# Nanobody replacements against a Pelotomaculum helix-turn-helix domain protein

The target is a helix-turn-helix domain protein from an unclassified Pelotomaculum.

Target sequence: MPERAILKKHREKLGLTQQQVADIASINIRQYQRFESGERRISGTSFRIGAAIADILELDVHELVYNHTVEAYLKEKKEMERLKNQSEEE

Starting nanobody, numbered sequentially along the chain: QVQLVESGGGLVRPGGSLRLSCAASGSLSNTLLMGWYRQAPGKQRELVARIFYNDIINYADSVKGRFTISRDNAKNAVYLQMNSLKPEDTAVYYCNALYYEDGVAKYWGQGTQVTVSS

Predicted complex (target, then binder):
């Protein structure tokens, strides 16, 4: 699923308008619409704006940026957490 | 460092009401959002309600018309009024807050149990 479709799907599921997302993220609605049209990628904007949009739409930034399946990302996240716990000194 | 403390959970019969409170140790004027999530056994954590800094409110479809989120900035608190409770509302309810201050800081409370017993 392309990023633009993921953004739209999540926004509509949450019952938010494009204007509401833009207002919360403190960007112009035309700037937001470029993400949902595919003219701009989240990875091509400032990290602050990208992280805000991801949080508003309840998306994980890693899932959004890498354009991977949810399963692939969750598997890698779980592995990273497992390795972090193993590296803890006692 | 911000701490969030939930209160007001408990056992209630179907059709009953509960009011959850979330007290923040820091000012709410610096938040992007505050909200309530819930997690039932064997399920993923899900959004219940969120209130943004500009008073936009976002509810899960399953709670619209039954739950009301509100904020009191003077008390640094967010509330969730839960009416017409159903057994499927049984879950641990978590408060969260996102702060924008030299980056993004996300905080979670420890949760409060809500049990709706049929």

Every structure here, and every gain, loss or lack of change, is a computational estimate rather than a measurement.

## R50Q

Q: The starting nanobody is the first template, meaning the best design so far. What does R50Q, in its CDR2, do?

A: This mutant underperforms in silico by a wide margin and is dropped. Binder Arg50 forms a salt bridge with the target's Glu58, hydrogen-bonds to the backbone of target Asp55 and Ile56, and rests against target Ile56 and Glu58. With glutamine, no reliable binding arrangement emerges. Being shorter and uncharged, it probably cannot maintain this network.

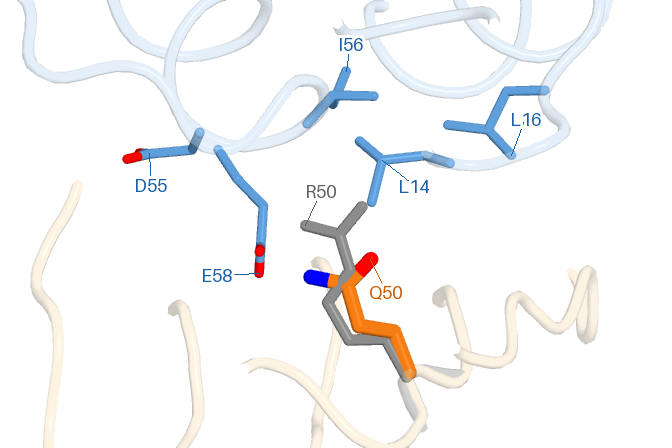
R50Q is overlaid on the template's pose near target Asp55, Ile56 and Glu58, with the old side chain gray, the new one orange and target residues blue. The close-ups each come from a single predicted structure, whose polar contacts are dashed; a bond that most other predictions lack is treated as absent in the text.

## K106R

Q: How does K106R, in CDR3, compare with the template?

A: It is expected to enhance affinity, and the mutant becomes the template. Both lysine and arginine form a salt bridge with Asp55, on a target helix. Elsewhere, binder Tyr100 gains a hydrogen bond to Asp55, while framework Leu47 loses contact with target Glu58. Arginine's broad, flat charged group may hold the carboxylate in a position that also suits Tyr100.

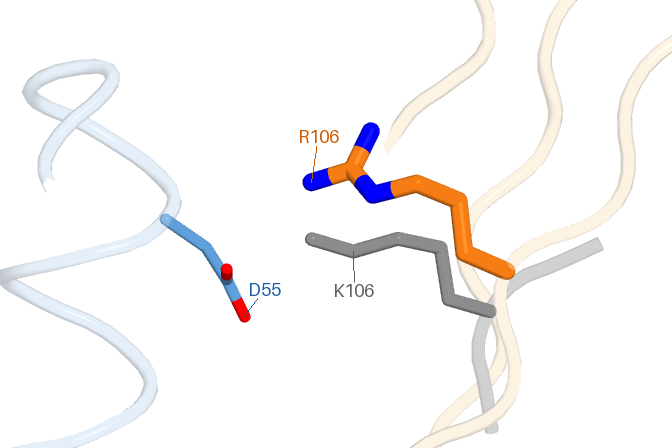
K106R is shown beside target Asp55.

## L32Y

Q: What comes of L32Y, in CDR1?

A: The replacement is predicted to be neutral, so the template keeps leucine. Binder Leu32 lies against Ile24, a hydrophobic residue on a target helix. Tyrosine preserves that contact and adds a hydrogen bond to the Ile24 backbone, and binder Leu47 touches target Glu58 again. The extra bond may only repay the cost of taking a hydroxyl out of water.

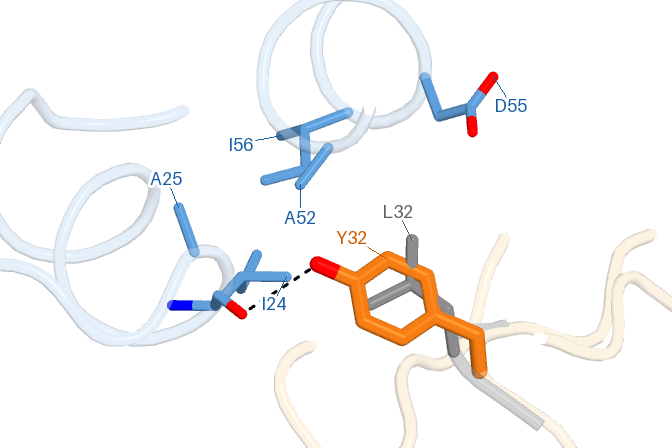
L32Y appears with target Ile24, Ala52, Asp55 and Ile56.

## R50P

Q: How does the binder respond to R50P, in CDR2?

A: A large drop in affinity is expected, and Arg50 stays. In this template the arginine still pairs with target Glu58 and bonds to the backbone of target Asp55 and Ile56. The proline mutant cannot be placed on the target with confidence. Proline may distort the binder's backbone, but glutamine also fared badly, so losing arginine's charge and reach is the likelier shared cause.

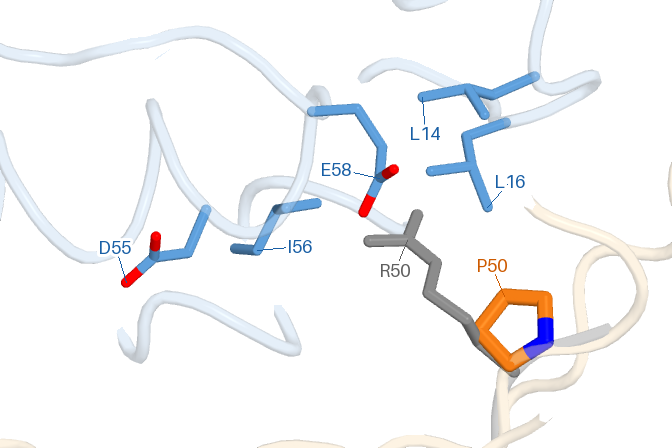
R50P is laid onto the template's pose near target Asp55, Ile56 and Glu58.

## L32F

Q: What is the effect of L32F, in CDR1?

A: This mutant outperforms the template in silico and takes its place. Where leucine touched only target Ile24, phenylalanine reaches target Ile56 too. Binder Asn58 also gains a hydrogen bond to the backbone of target Leu14, while binder Tyr100 loses one to the backbone of target Ala52. The ring plausibly covers the hydrophobic patch more fully than leucine, without a hydroxyl to accommodate as in tyrosine.

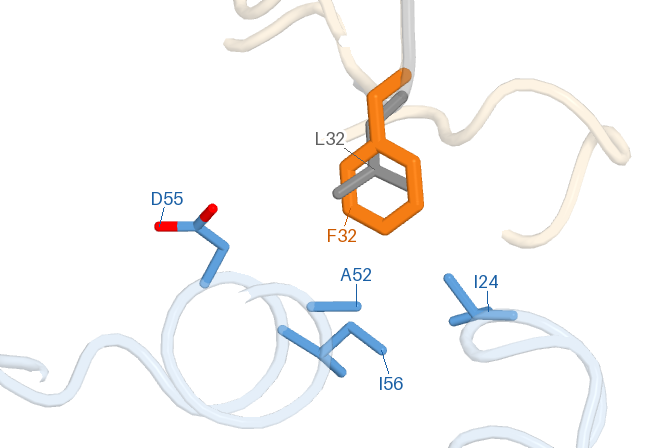
L32F is drawn with target Ile24, Ala52, Asp55 and Ile56.

## F52Y

Q: With Phe32 and Arg106 in the template, how does F52Y fare in CDR2?

A: It is predicted to be strongly deleterious and is not kept. Binder Phe52 sits against target Ile24 and Ile56. Tyrosine retains both contacts and hydrogen-bonds to the backbone of target Ile56, but binder Asn58 loses its bond to target Leu14. This exchange hardly explains so large a decline, though the hydroxyl may crowd a site already well filled.

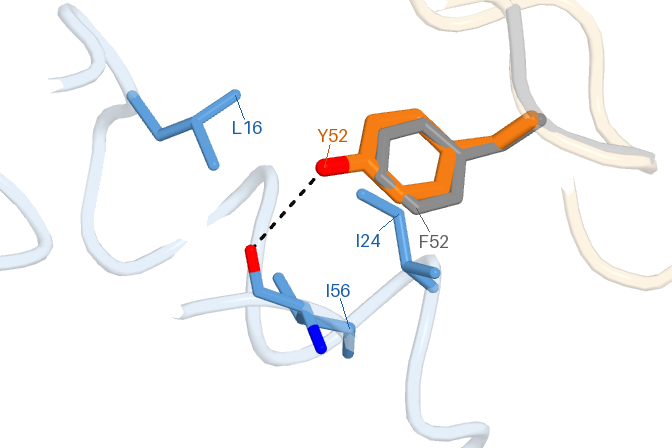
F52Y is shown among target Leu16, Ile24 and Ile56.

## Y100F

Q: Where does Y100F, in CDR3, leave the design?

A: Predicted affinity falls sharply, so the template retains tyrosine. Binder Tyr100 leans on target Ala52 and donates a hydrogen bond to target Asp55. Phenylalanine keeps the Ala52 contact but cannot make that bond. Since only the hydroxyl is removed, its pairing with the carboxylate appears to matter a great deal.

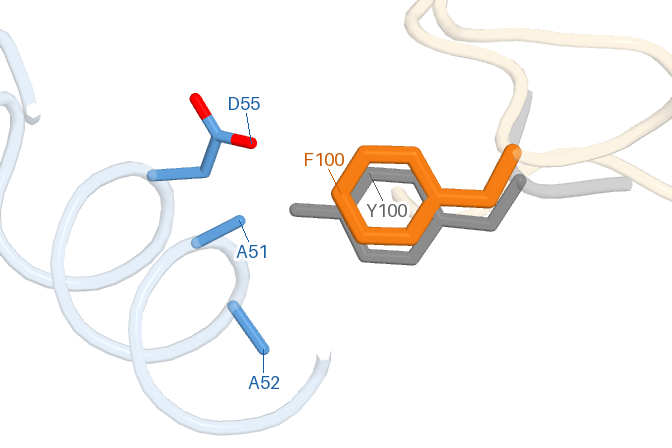
Y100F appears next to target Ala51, Ala52 and Asp55.

## I56R

Q: What follows from I56R, in the binder's CDR2?

A: The mutant badly underperforms in silico and is set aside. The binder's Ile56 nestles against Gln20 and Ile24 on a target helix, whereas the arginine version yields no dependable model of the complex. Although target Asp23 is nearby, a long, charged side chain is probably a poor substitute for compact hydrophobic contact here.

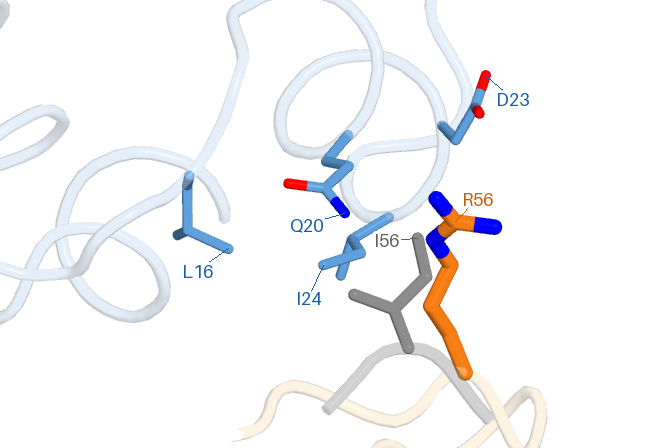
Binder I56R is drawn with target Leu16, Gln20, Asp23 and Ile24.

## F32D

Q: What does F32D do in CDR1?

A: It is expected to reduce affinity greatly, and Phe32 remains. The ring spans target Ile24 and Ile56; with aspartate, the binder's placement becomes uncertain. A small, negatively charged side chain would cover little of this nonpolar surface and would be costly to bury, especially near the target's own Asp55.

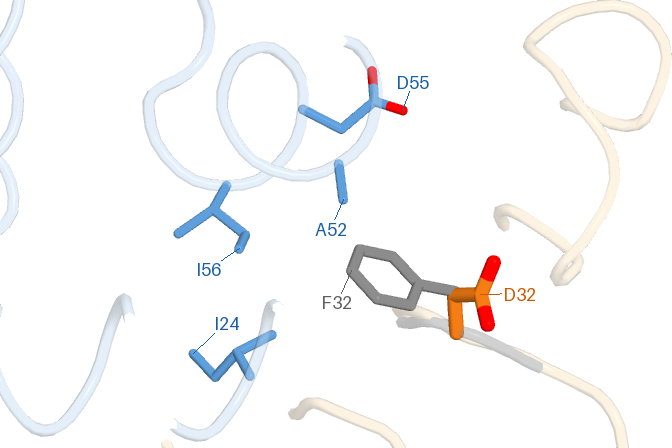
F32D is overlaid on the template's pose beside target Ile24, Asp55 and Ile56.

## F32P

Q: And what of F32P, at the same CDR1 position?

A: Proline is predicted to be highly deleterious, leaving the template unchanged. No trustworthy pose takes the place of the one in which Phe32 meets target Ile24 and Ile56. Proline is largely nonpolar, but it likely lacks the reach for these residues and may also force CDR1 into another shape.

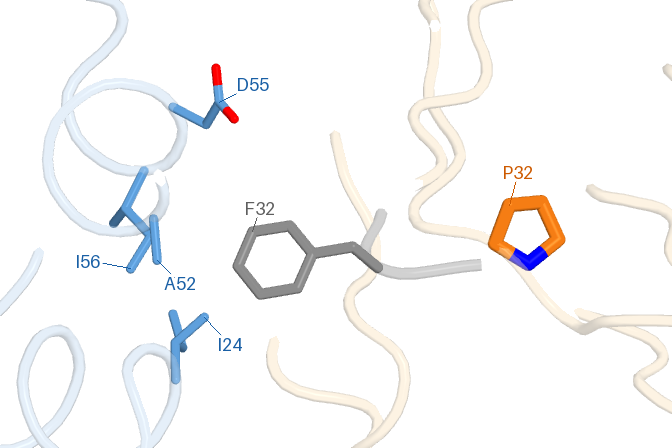
F32P is placed on the template's pose near target Ile24, Ala52 and Ile56.

## N54V

Q: How does N54V, in CDR2, perform?

A: In silico it underperforms severely, so Asn54 is retained. The binder's asparagine only grazes target Asp23 and Ile24. Valine makes firmer contact with Ile24, but the neighboring binder Tyr53 loses its hydrogen bond to the Asp23 backbone. Asparagine readily adopts turn conformations that valine resists, so it may serve mainly to shape the loop that positions Tyr53.

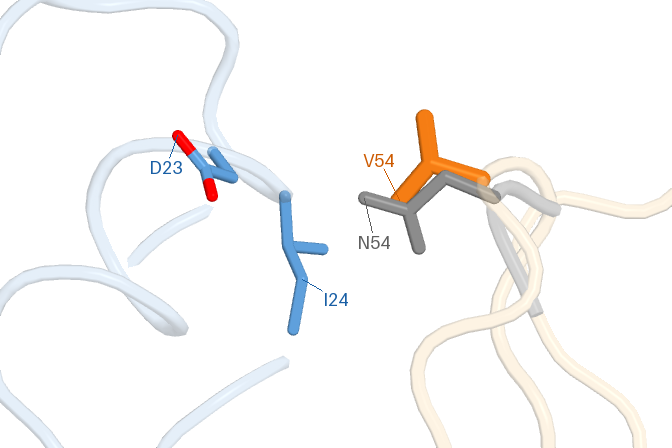
N54V is shown with target Asp23 and Ile24.

## V104Y

Q: What is the result of V104Y, in CDR3?

A: The replacement is predicted to be beneficial and joins Phe32 and Arg106 in the template. Binder Val104 has no consistent contact with the target, and tyrosine merely brushes target Asp55. The contacts do not account for the gain. The larger ring might steady CDR3 or shelter the edge of the interface, but both ideas are speculative.

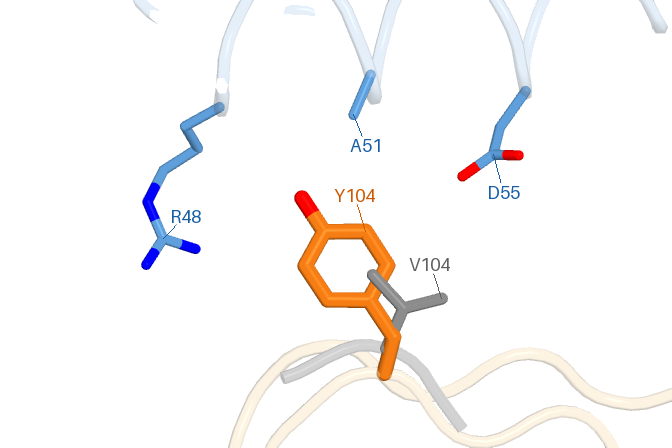
V104Y appears with target Arg48, Ala51 and Asp55.

## R106Y

Q: What happens with R106Y, also in CDR3?

A: Much weaker binding is predicted, and the template keeps arginine. The salt bridge from binder Arg106 to target Asp55 disappears, and tyrosine finds no lasting contact of its own. Binder Tyr100 also loses its packing against target Ala52. Lysine and arginine both pair with Asp55, which suggests that this position needs a positive charge.

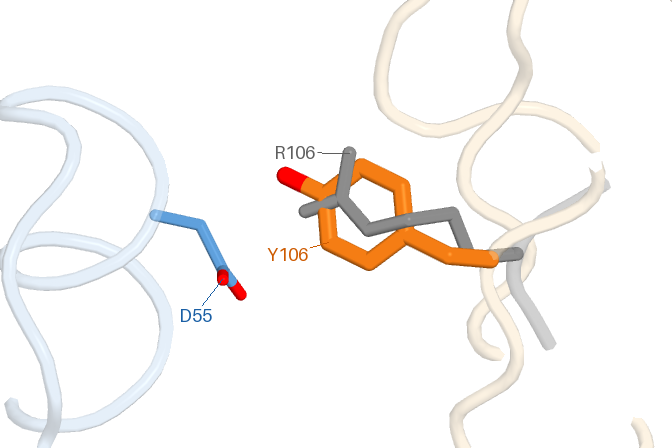
R106Y is drawn beside target Asp55.

## Y59A

Q: How does Y59A, in CDR2, measure up?

A: Affinity is expected to stay about the same, and the replacement is not adopted. Tyrosine and alanine alike make only glancing contact with target Leu14. Removing a whole ring to so little effect suggests that the side chain at binder position 59 contributes little to this interface.

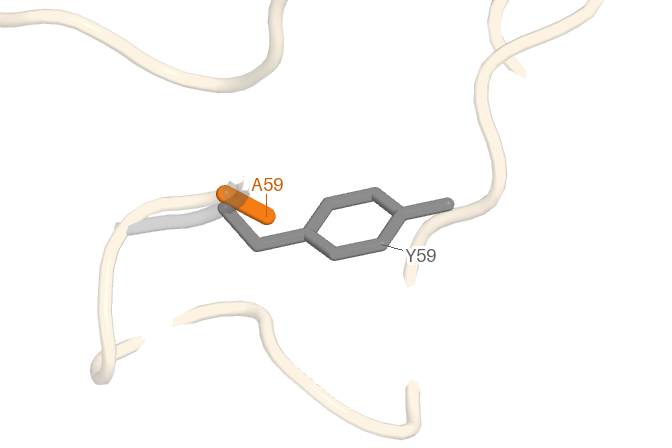
Y59A is shown with no target residue close enough to be drawn.

## F32I

Q: What does the CDR1 replacement F32I bring?

A: The mutant falls far short of the template in silico, so Phe32 stays. Phenylalanine's contacts with target Ile24 and Ile56 give way to a complex that cannot be modelled with confidence. Hydrophobicity alone seems insufficient, since the similarly nonpolar leucine was workable here. Isoleucine branches right beside the backbone, which may crowd the loop or limit its reach.

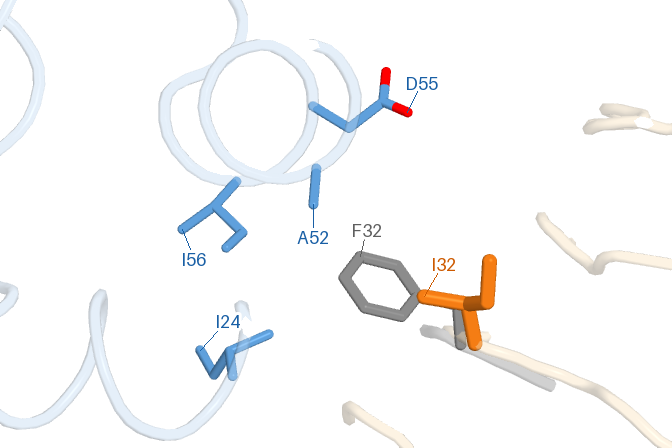
F32I appears among target Ile24, Ala52, Asp55 and Ile56.

## N58D

Q: What is the outcome of N58D, in CDR2?

A: It is predicted to be very deleterious and is discarded. Binder Asn58 hydrogen-bonds to the backbone of target Leu14 and lies against Leu16 in the adjoining loop. With aspartate, no convincing pose is found. The shape is nearly identical, so the likely problem is trading an amide donor for a negative charge beside a backbone carbonyl and a hydrophobic side chain.

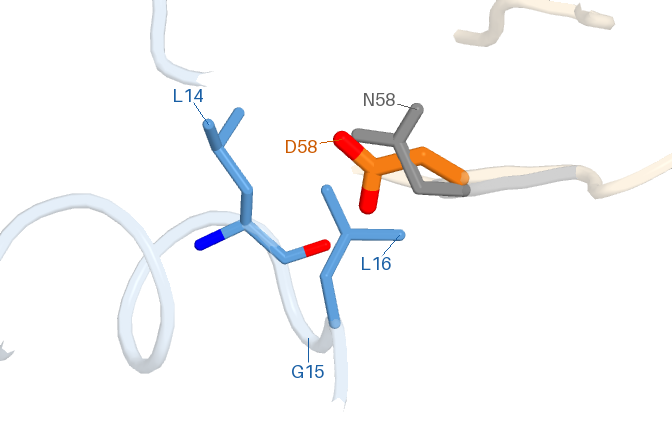
N58D is overlaid on the template's pose near target Leu14, Gly15 and Leu16.

## F52Y with Tyr104

Q: How does the CDR2 replacement F52Y fare now that the template carries Tyr104?

A: It is again expected to reduce affinity steeply, and Phe52 is kept. Phenylalanine still contacts target Ile24 and Ile56, but this time the tyrosine mutant has no well-defined placement. The same outcome on both templates supports the inference that this site has little tolerance for a hydroxyl.

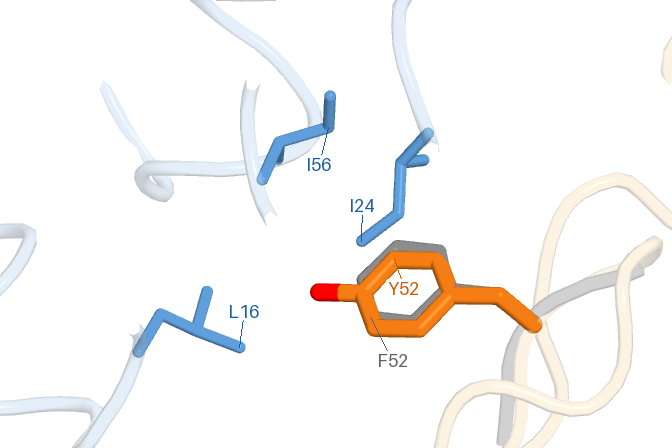
F52Y is drawn with target Leu16, Ile24 and Ile56.

## The resulting design

The best design carries K106R, L32F and V104Y. It far outperforms the starting nanobody in silico, and its interface is predicted with confidence.

Final sequence: QVQLVESGGGLVRPGGSLRLSCAASGSLSNTFLMGWYRQAPGKQRELVARIFYNDIINYADSVKGRFTISRDNAKNAVYLQMNSLKPEDTAVYYCNALYYEDGYARYWGQGTQVTVSS

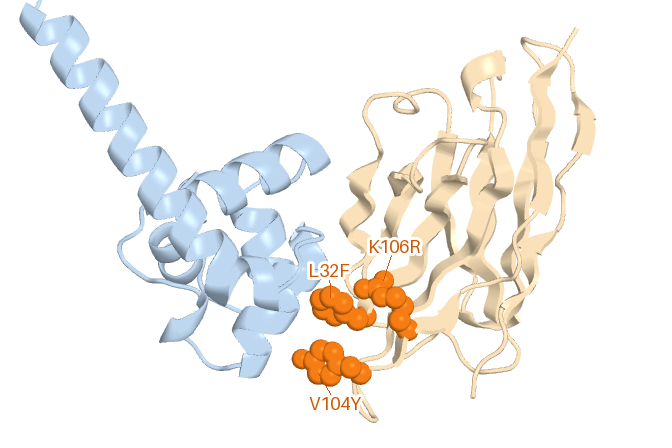
The whole complex is shown with the target pale blue, the binder pale orange and the side chains that differ from the start as orange spheres.

## What this target wants from a binder

The predictions favor nonpolar cover for target Ile24 and Ile56, with phenylalanine at binder positions 32 and 52, and isoleucine at binder position 56 against target Gln20 and Ile24.

For the target's acidic residues, they favor positive charges and hydrogen-bond donors. Binder Arg50 pairs with target Glu58 and bonds to the nearby backbone. Target Asp55 is best met by arginine at binder position 106, together with the hydroxyl of Tyr100. Binder Tyr37, Leu47 and Leu98 add contacts around these acids, though none was varied.

Around the rim, the models prefer binder Asn58 against target Leu14 and Leu16, and Asn54 beside Tyr53, which bonds to target Asp23, Ile24 and Ser26. Tyrosine is favored over valine at binder position 104 for unclear reasons, while position 59 tolerates alanine.

The predictions argue against removing the charge at binder position 50 or 106, or the hydroxyl at 100. They also disfavor aspartate, proline or isoleucine at 32, tyrosine at 52, valine at 54, arginine at 56 and aspartate at 58. An added contact is no guarantee of predicted benefit, particularly when a neighbor loses a hydrogen bond in exchange.